Q: The target is a YmaF family protein from Eubacteriales: MDNPQHRQTHVHEILGSVQIAELQDPHSHRFATISGDAIPYGTDHYHEVLFKTDFFREHYHEFHGNTTTSIPVGNTHVHYLESVTTVDDGHSHRFKFATLIDDPTSNKS
The starting minibinder is: SMEFDMILPGLTEEEGEMARIILKKIMAADGKYEVTSTIAYEYDENGNLSYVRITFRETPIEELQ

Structure prediction before any mutation:
């Protein structure tokens, strides 16, 4: 029997805050989302990320991009992303995050 | 300098320390920042680890003079 694999894909939950921006009106925004499925890259993988920040100071920002490849941490892994949001209300925010681990919903021994 | 937290549930204390070390190296890799980090372990009322909090502080290299 061929090794049929239920392609168990995985996602990562993402929680973070953008860096403070706007010298004349310093503020931040929060974001929470779930990554896309694992996208193969050689023997590794990465994930697509799409979010809208919270609505604060009468606007929000968006982001669409990809994480780094996996960062192993013991028996699990995370991903990293550093980028900048869309320009909204005349500005953007830089941000950095690590995803939550790849197994937030599976059973563990 | 800029400071920010990453909140990571689902890790053991050992995995949290691994994440701190690796993420610090990644943030510092392009040579633009000196990066320091600390880690805190947050427990629920039953003594179970709820999450790790990793605090990073980045100082642009050019501001260290």
All structures and binding outcomes here come from computation, not measurement.

Is the variant with binder phenylalanine 4 to glutamate and leucine 11 to phenylalanine predicted to be the better binder?

A: No, it is predicted to be far worse than the start, which remains the reference, the design to beat. There, Phe4 on the binder's first strand rests against target Lys96, and loop residue Leu11 against target Ile101. The variant has no reliable modelled placement, so either the new charge or the bulkier ring could be responsible.

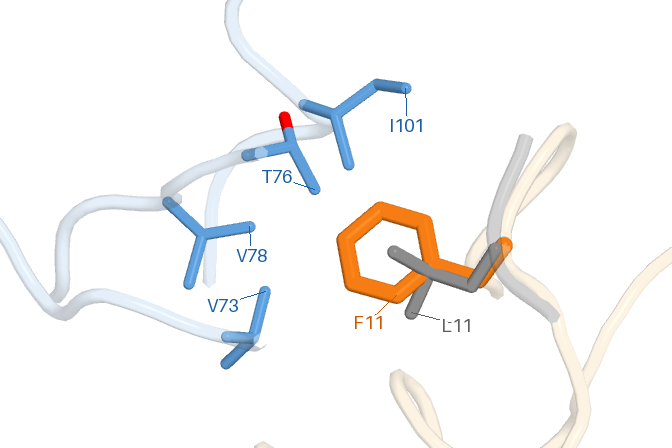
Leucine 11 to phenylalanine is overlaid on the reference pose near target Val73 and Ile101, with the old side chain gray, the new one orange and target residues blue. Throughout, dashed lines are the polar contacts of just the one model drawn; the discussion ignores those that don't recur across predictions.

Q: Do aspartate 5 to asparagine and isoleucine 22 to alanine strengthen predicted binding?

A: Yes, greatly, and this becomes the reference. Strand position 5 makes no consistent target contact either way. In the helix, Ile22 lies against target Ile71, which alanine only grazes, while binder Glu15 gains contact with target Gly74. A smaller side chain may let the helix settle better, though removing the charge at 5 could also matter.

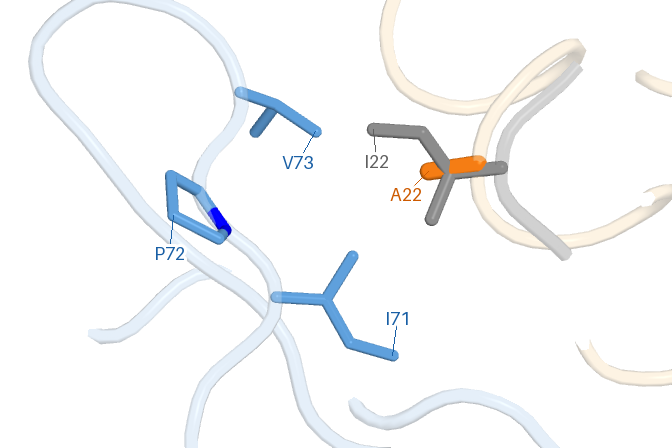
Isoleucine 22 to alanine is shown with target Ile71, Pro72 and Val73.

Q: Is the variant with methionine 2 to asparagine and methionine 18 to tyrosine predicted to bind more strongly?

A: No, it appears to bind far more weakly, with no dependable pose. In the reference, Met2 leans on target Gln19, and helix residue Met18 covers target Val73 and Gly74. Asparagine may be too short, or tyrosine too rigid, to replace a flexible methionine.

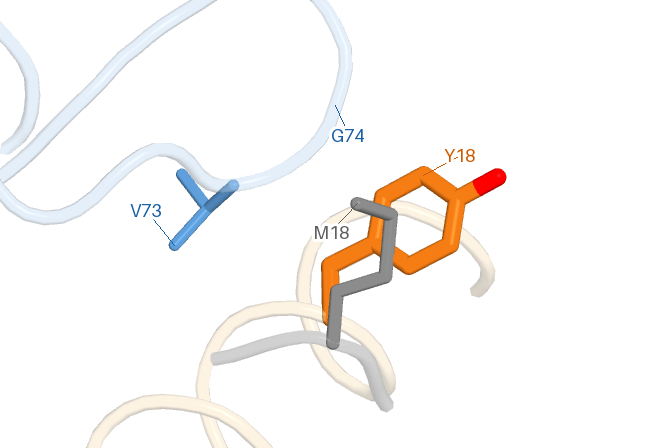
Methionine 18 to tyrosine is shown with target Val73 and Gly74.

Q: Would proline 9 to alanine and leucine 11 to methionine help or hurt the modelled interaction?

A: Hurt. Loop residue Pro9 sits against target Leu100, whereas alanine just brushes Leu100 and Ile101. Methionine keeps Leu11's contact with target Ile101. Thinner packing or a looser loop could explain the decline.

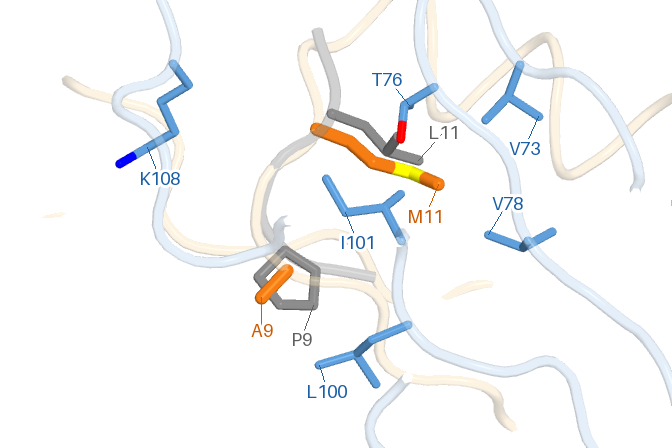
Proline 9 to alanine and leucine 11 to methionine are shown with target residues including Leu100 and Ile101.

Q: What are leucine 49 to histidine and serine 50 to aspartate likely to do to binding?

A: Diminish it, the prediction says. Loop residue Leu49 only skims target Lys108, and histidine makes no lasting contact; strand position 50 has none before or after. Binder Glu15 also loses target Gly74, suggesting an indirect shift in the fit.

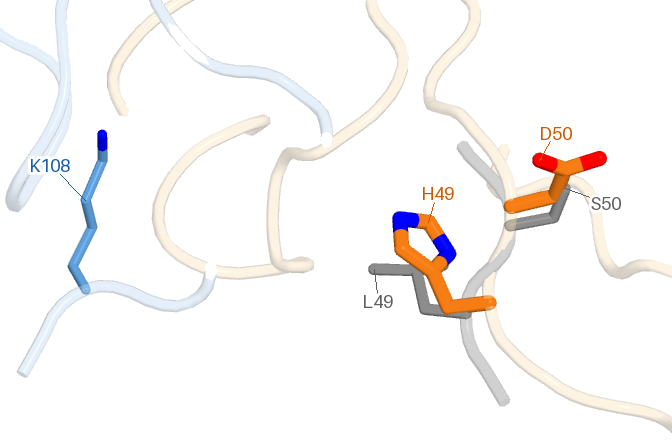
Leucine 49 to histidine and serine 50 to aspartate are shown with target Lys108.

Q: How does predicted affinity change with leucine 8 to threonine and glutamate 15 to leucine?

A: It falls sharply, and the binder's position becomes uncertain. Strand residue Leu8 has only light contact with target Thr99 and Leu100. Glu15, in the helix, lies along target Val73 and Gly74 and hydrogen-bonds to the backbone of Asn75. Leucine's side chain cannot make that bond, a plausible cost, although the threonine may contribute.

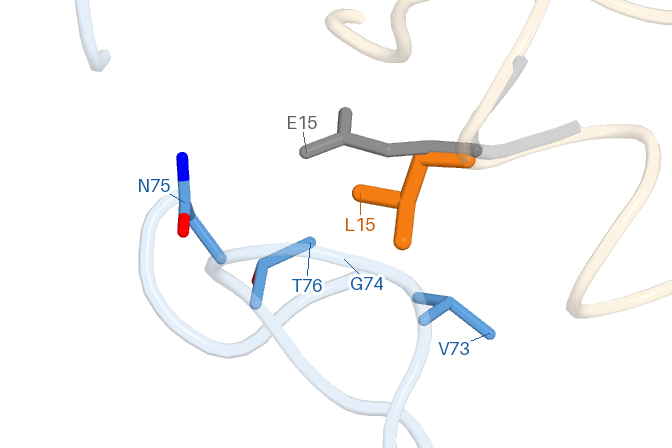
Glutamate 15 to leucine is overlaid on the reference pose beside target Val73, Gly74, Asn75 and Thr76.

Q: Is the variant with methionine 2 to isoleucine and leucine 8 to lysine the better predicted binder?

A: No, it is predicted to be much worse, and no convincing complex emerges. Branched isoleucine may not reproduce Met2's fit against target Gln19, and lysine puts a charge where Leu8 brushes the uncharged target Thr99 and Leu100. Their effects cannot be separated.

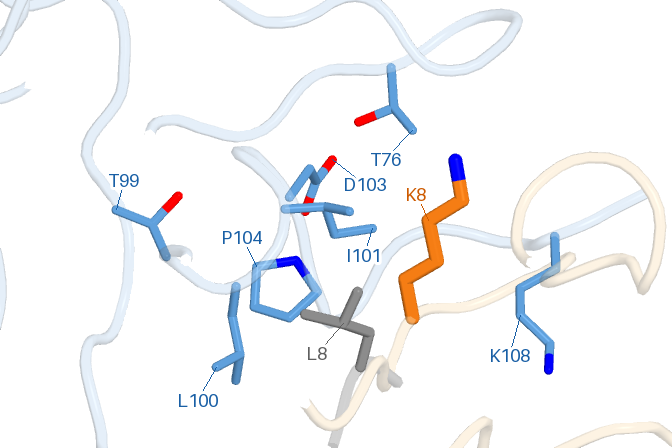
Leucine 8 to lysine is overlaid on the reference pose near target Thr99, Leu100 and Ile101.

Q: Do leucine 11 to tryptophan and glutamate 15 to tyrosine strengthen computed binding?

A: No, it gets far weaker, without a trustworthy pose. Large rings replace both Leu11, against target Ile101, and Glu15, bonded to the target's Asn75 backbone. Crowding or loss of that bond is a reasonable guess.

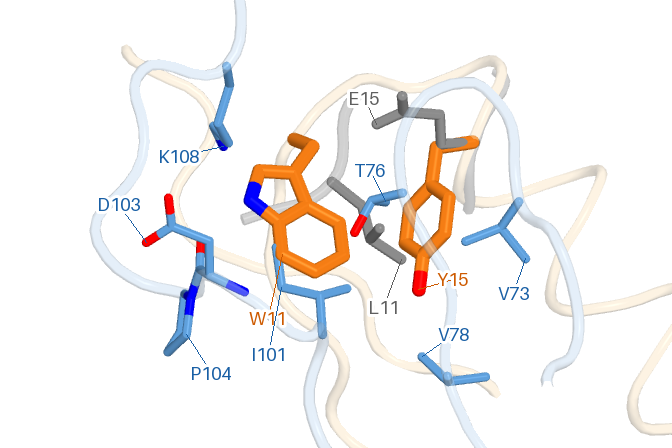
Leucine 11 to tryptophan and glutamate 15 to tyrosine are overlaid on the reference pose near target Val73, Thr76 and Ile101.

Q: Is the variant with proline 9 to arginine and lysine 32 to threonine predicted to bind more strongly?

A: Yes, it appears to, and it becomes the reference. Arg9 preserves proline's contact with target Leu100 and adds a salt bridge to target Glu13. Arginine suits such a spot, having a hydrocarbon stem and a positive tip. Binder Glu15 trades its contact with target Gly74 for a salt bridge to Lys108. Loop position 32 has no regular target contact either way, so Arg9 is the likelier cause, though it is not tested alone.

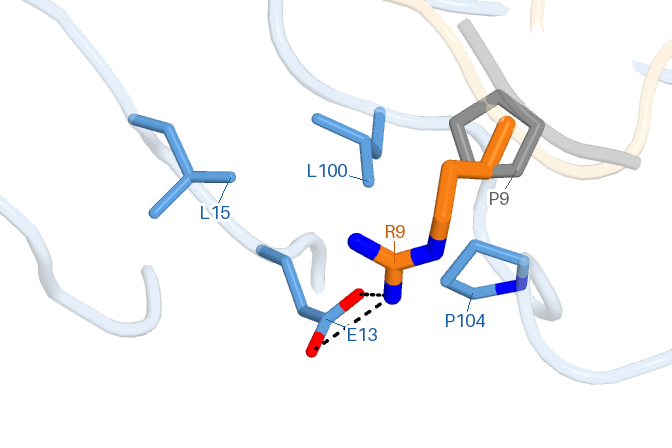
Proline 9 to arginine is shown with target Glu13, Leu15 and Leu100.

Q: Would leucine 11 to aspartate and glutamate 58 to valine help or hurt predicted binding?

A: Hurt, badly, leaving no well-defined pose. Aspartate brings a charge to Leu11's nonpolar contact with target Ile101. Valine cannot form the salt bridge that Glu58, on the binder's third strand, makes with target Lys96. Either could be costly.

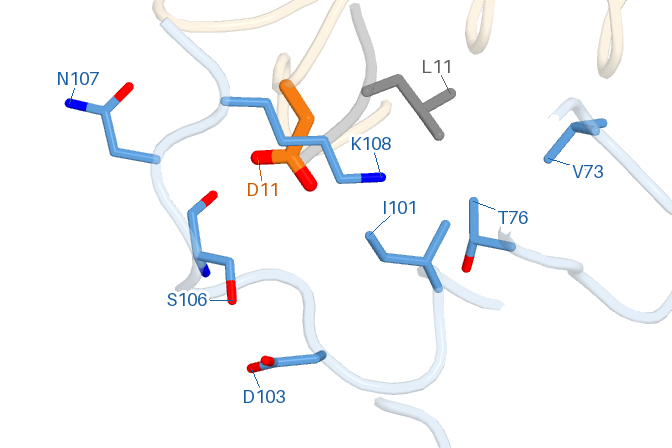
Leucine 11 to aspartate is overlaid on the reference pose near target Val73, Thr76 and Ile101.

Q: What are arginine 9 to glutamate and leucine 23 to glutamine expected to do to binding?

A: Diminish it greatly, with the modelled placement now unreliable. Glutamate would likely repel target Glu13, which Arg9 attracts. Helix residue Leu23 nestles against target Tyr80 and Ala98, a largely hydrophobic patch that probably suits a polar amide poorly.

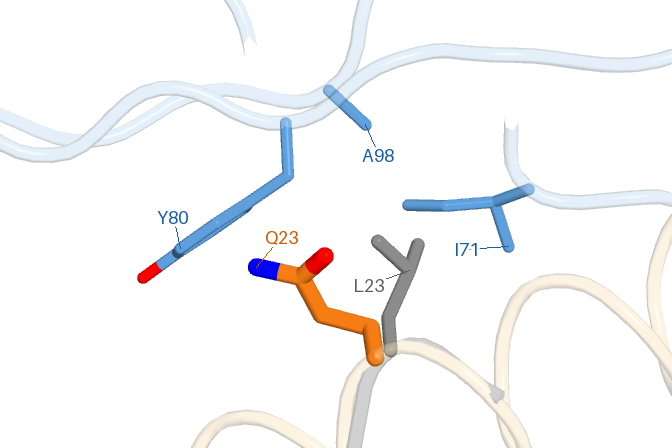
Leucine 23 to glutamine is overlaid on the reference pose with target Ile71, Tyr80 and Ala98.

Q: What happens to predicted affinity with arginine 9 to proline and leucine 11 to methionine?

A: It falls. Proline still meets target Leu100 but gives up the salt bridge to Glu13, and methionine again retains the contact with target Ile101. This supports a role for Arg9's charge, although methionine, present in both weaker variants, may carry its own cost.

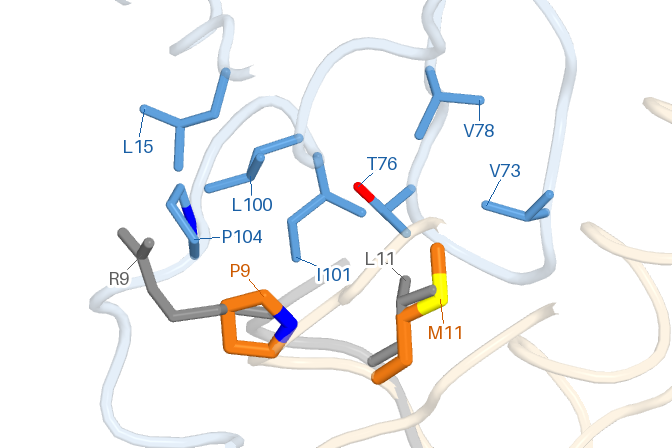
Arginine 9 to proline and leucine 11 to methionine are shown with target residues including Leu100 and Ile101.

Q: Is the variant with glutamate 15 to aspartate and alanine 19 to methionine predicted to be the better binder?

A: No, it is predicted to be far worse, with no credible pose. Aspartate keeps the charge of Glu15, here paired with target Lys108, but has less reach. Helix residue Ala19 already touches target Val73, so methionine may not have room.

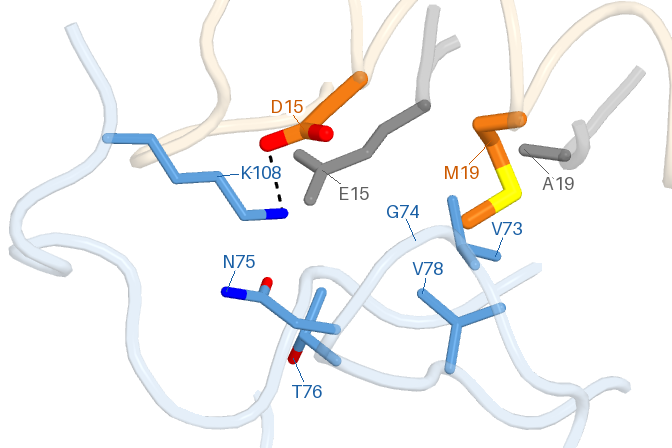
Glutamate 15 to aspartate and alanine 19 to methionine are overlaid on the reference pose near target Val73 and Lys108.

Q: Do arginine 9 to leucine and leucine 11 to phenylalanine strengthen modelled binding?

A: No, it weakens drastically, and the pose is in doubt. Leucine cannot keep Arg9's salt bridge to target Glu13. Yet proline lacks that bridge too and still docks, which casts suspicion on phenylalanine crowding Leu11's place beside target Ile101.

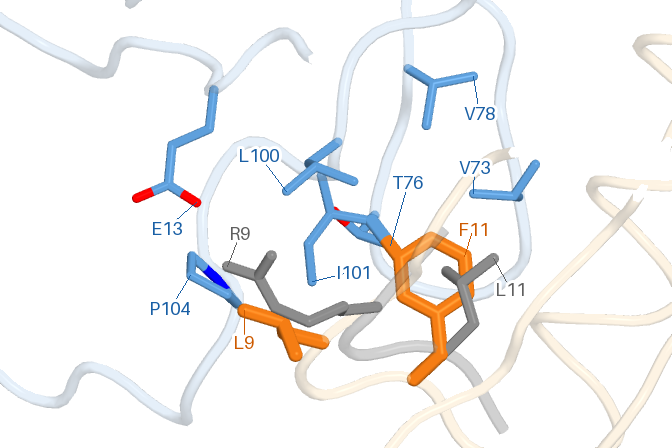
Arginine 9 to leucine and leucine 11 to phenylalanine are overlaid on the reference pose near target Glu13, Leu100 and Ile101.

Q: Is the variant with phenylalanine 4 to asparagine and alanine 29 to glutamate predicted to bind more strongly?

A: Yes, it appears stronger and becomes the reference. Phe4's contact with target Lys96 gives way to a hydrogen bond from Asn4 to target Gln19, and binder Glu15 regains target Gly74. Helix position 29 makes no persistent target contact in either form. The pairing of two amides may explain the gain, but neither swap is isolated. The ring at 4 is evidently dispensable.

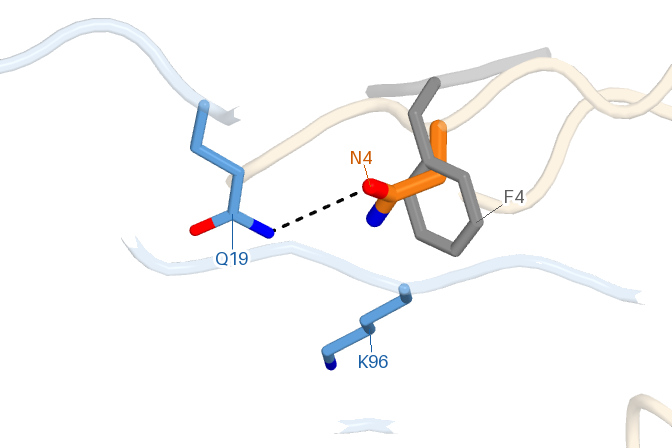
Phenylalanine 4 to asparagine is shown with target Gln19 and Lys96.

Q: Would glutamate 15 to phenylalanine and alanine 22 to isoleucine help or hurt the predicted interaction?

A: Hurt, severely, with no settled pose. Phenylalanine cannot make Glu15's hydrogen bond to the target's Asn75 backbone, and isoleucine restores bulk where Ala22 grazes target Ile71. The starting design docks with Ile22, so the ring at 15 seems the stronger suspect.

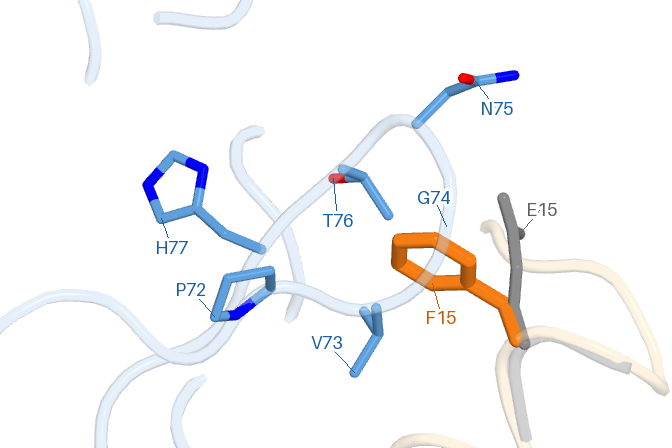
Glutamate 15 to phenylalanine is overlaid on the reference pose near target Val73, Gly74 and Asn75.

Q: Which design is best overall?

A: The reference carrying Asn4, Asn5, Arg9, Ala22, Glu29 and Thr32, which has a confidently modelled interface and is predicted to bind far better than the start: SMENNMILRGLTEEEGEMARIALKKIMAEDGTYEVTSTIAYEYDENGNLSYVRITFRETPIEELQ

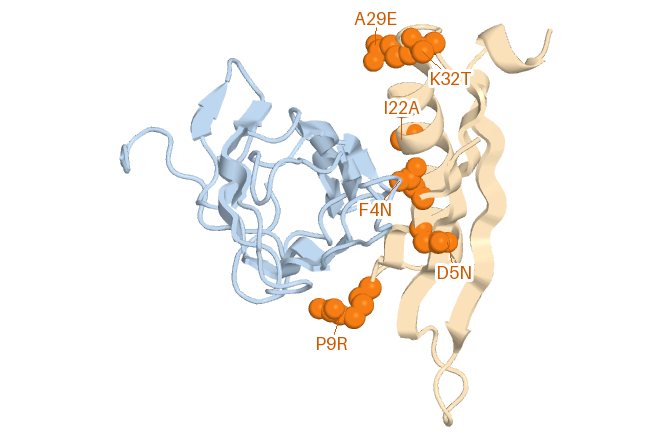
The final complex shows the target in pale blue, the binder in pale orange and side chains that differ from the start as orange spheres.

Q: What does this target want from a binder?

A: The predictions favor nonpolar side chains over its hydrophobic surface: binder Met6 on target Phe97 and Ala98, Leu11 on Ile101, Met18 on Val73 and Gly74, and Leu23, Ile26 and Met27 around Tyr80. Positions 6, 26 and 27 go unvaried, so their case rests on contacts alone. Small alanines appear to suit 19 and 22.

Around that core, they favor polar partners with the right reach: binder Arg9 for target Glu13, Glu15 for the Asn75 backbone, Glu58 for Lys96, and Asn4 for Gln19, which Met2 also touches.

They disfavor rings or a negative charge at 11, replacing Glu15, an acid at 9, added bulk at 18 or 19, and a polar residue at 23. Because every swap comes paired with another, the warnings repeated across variants, at 11 and 15, are the best supported.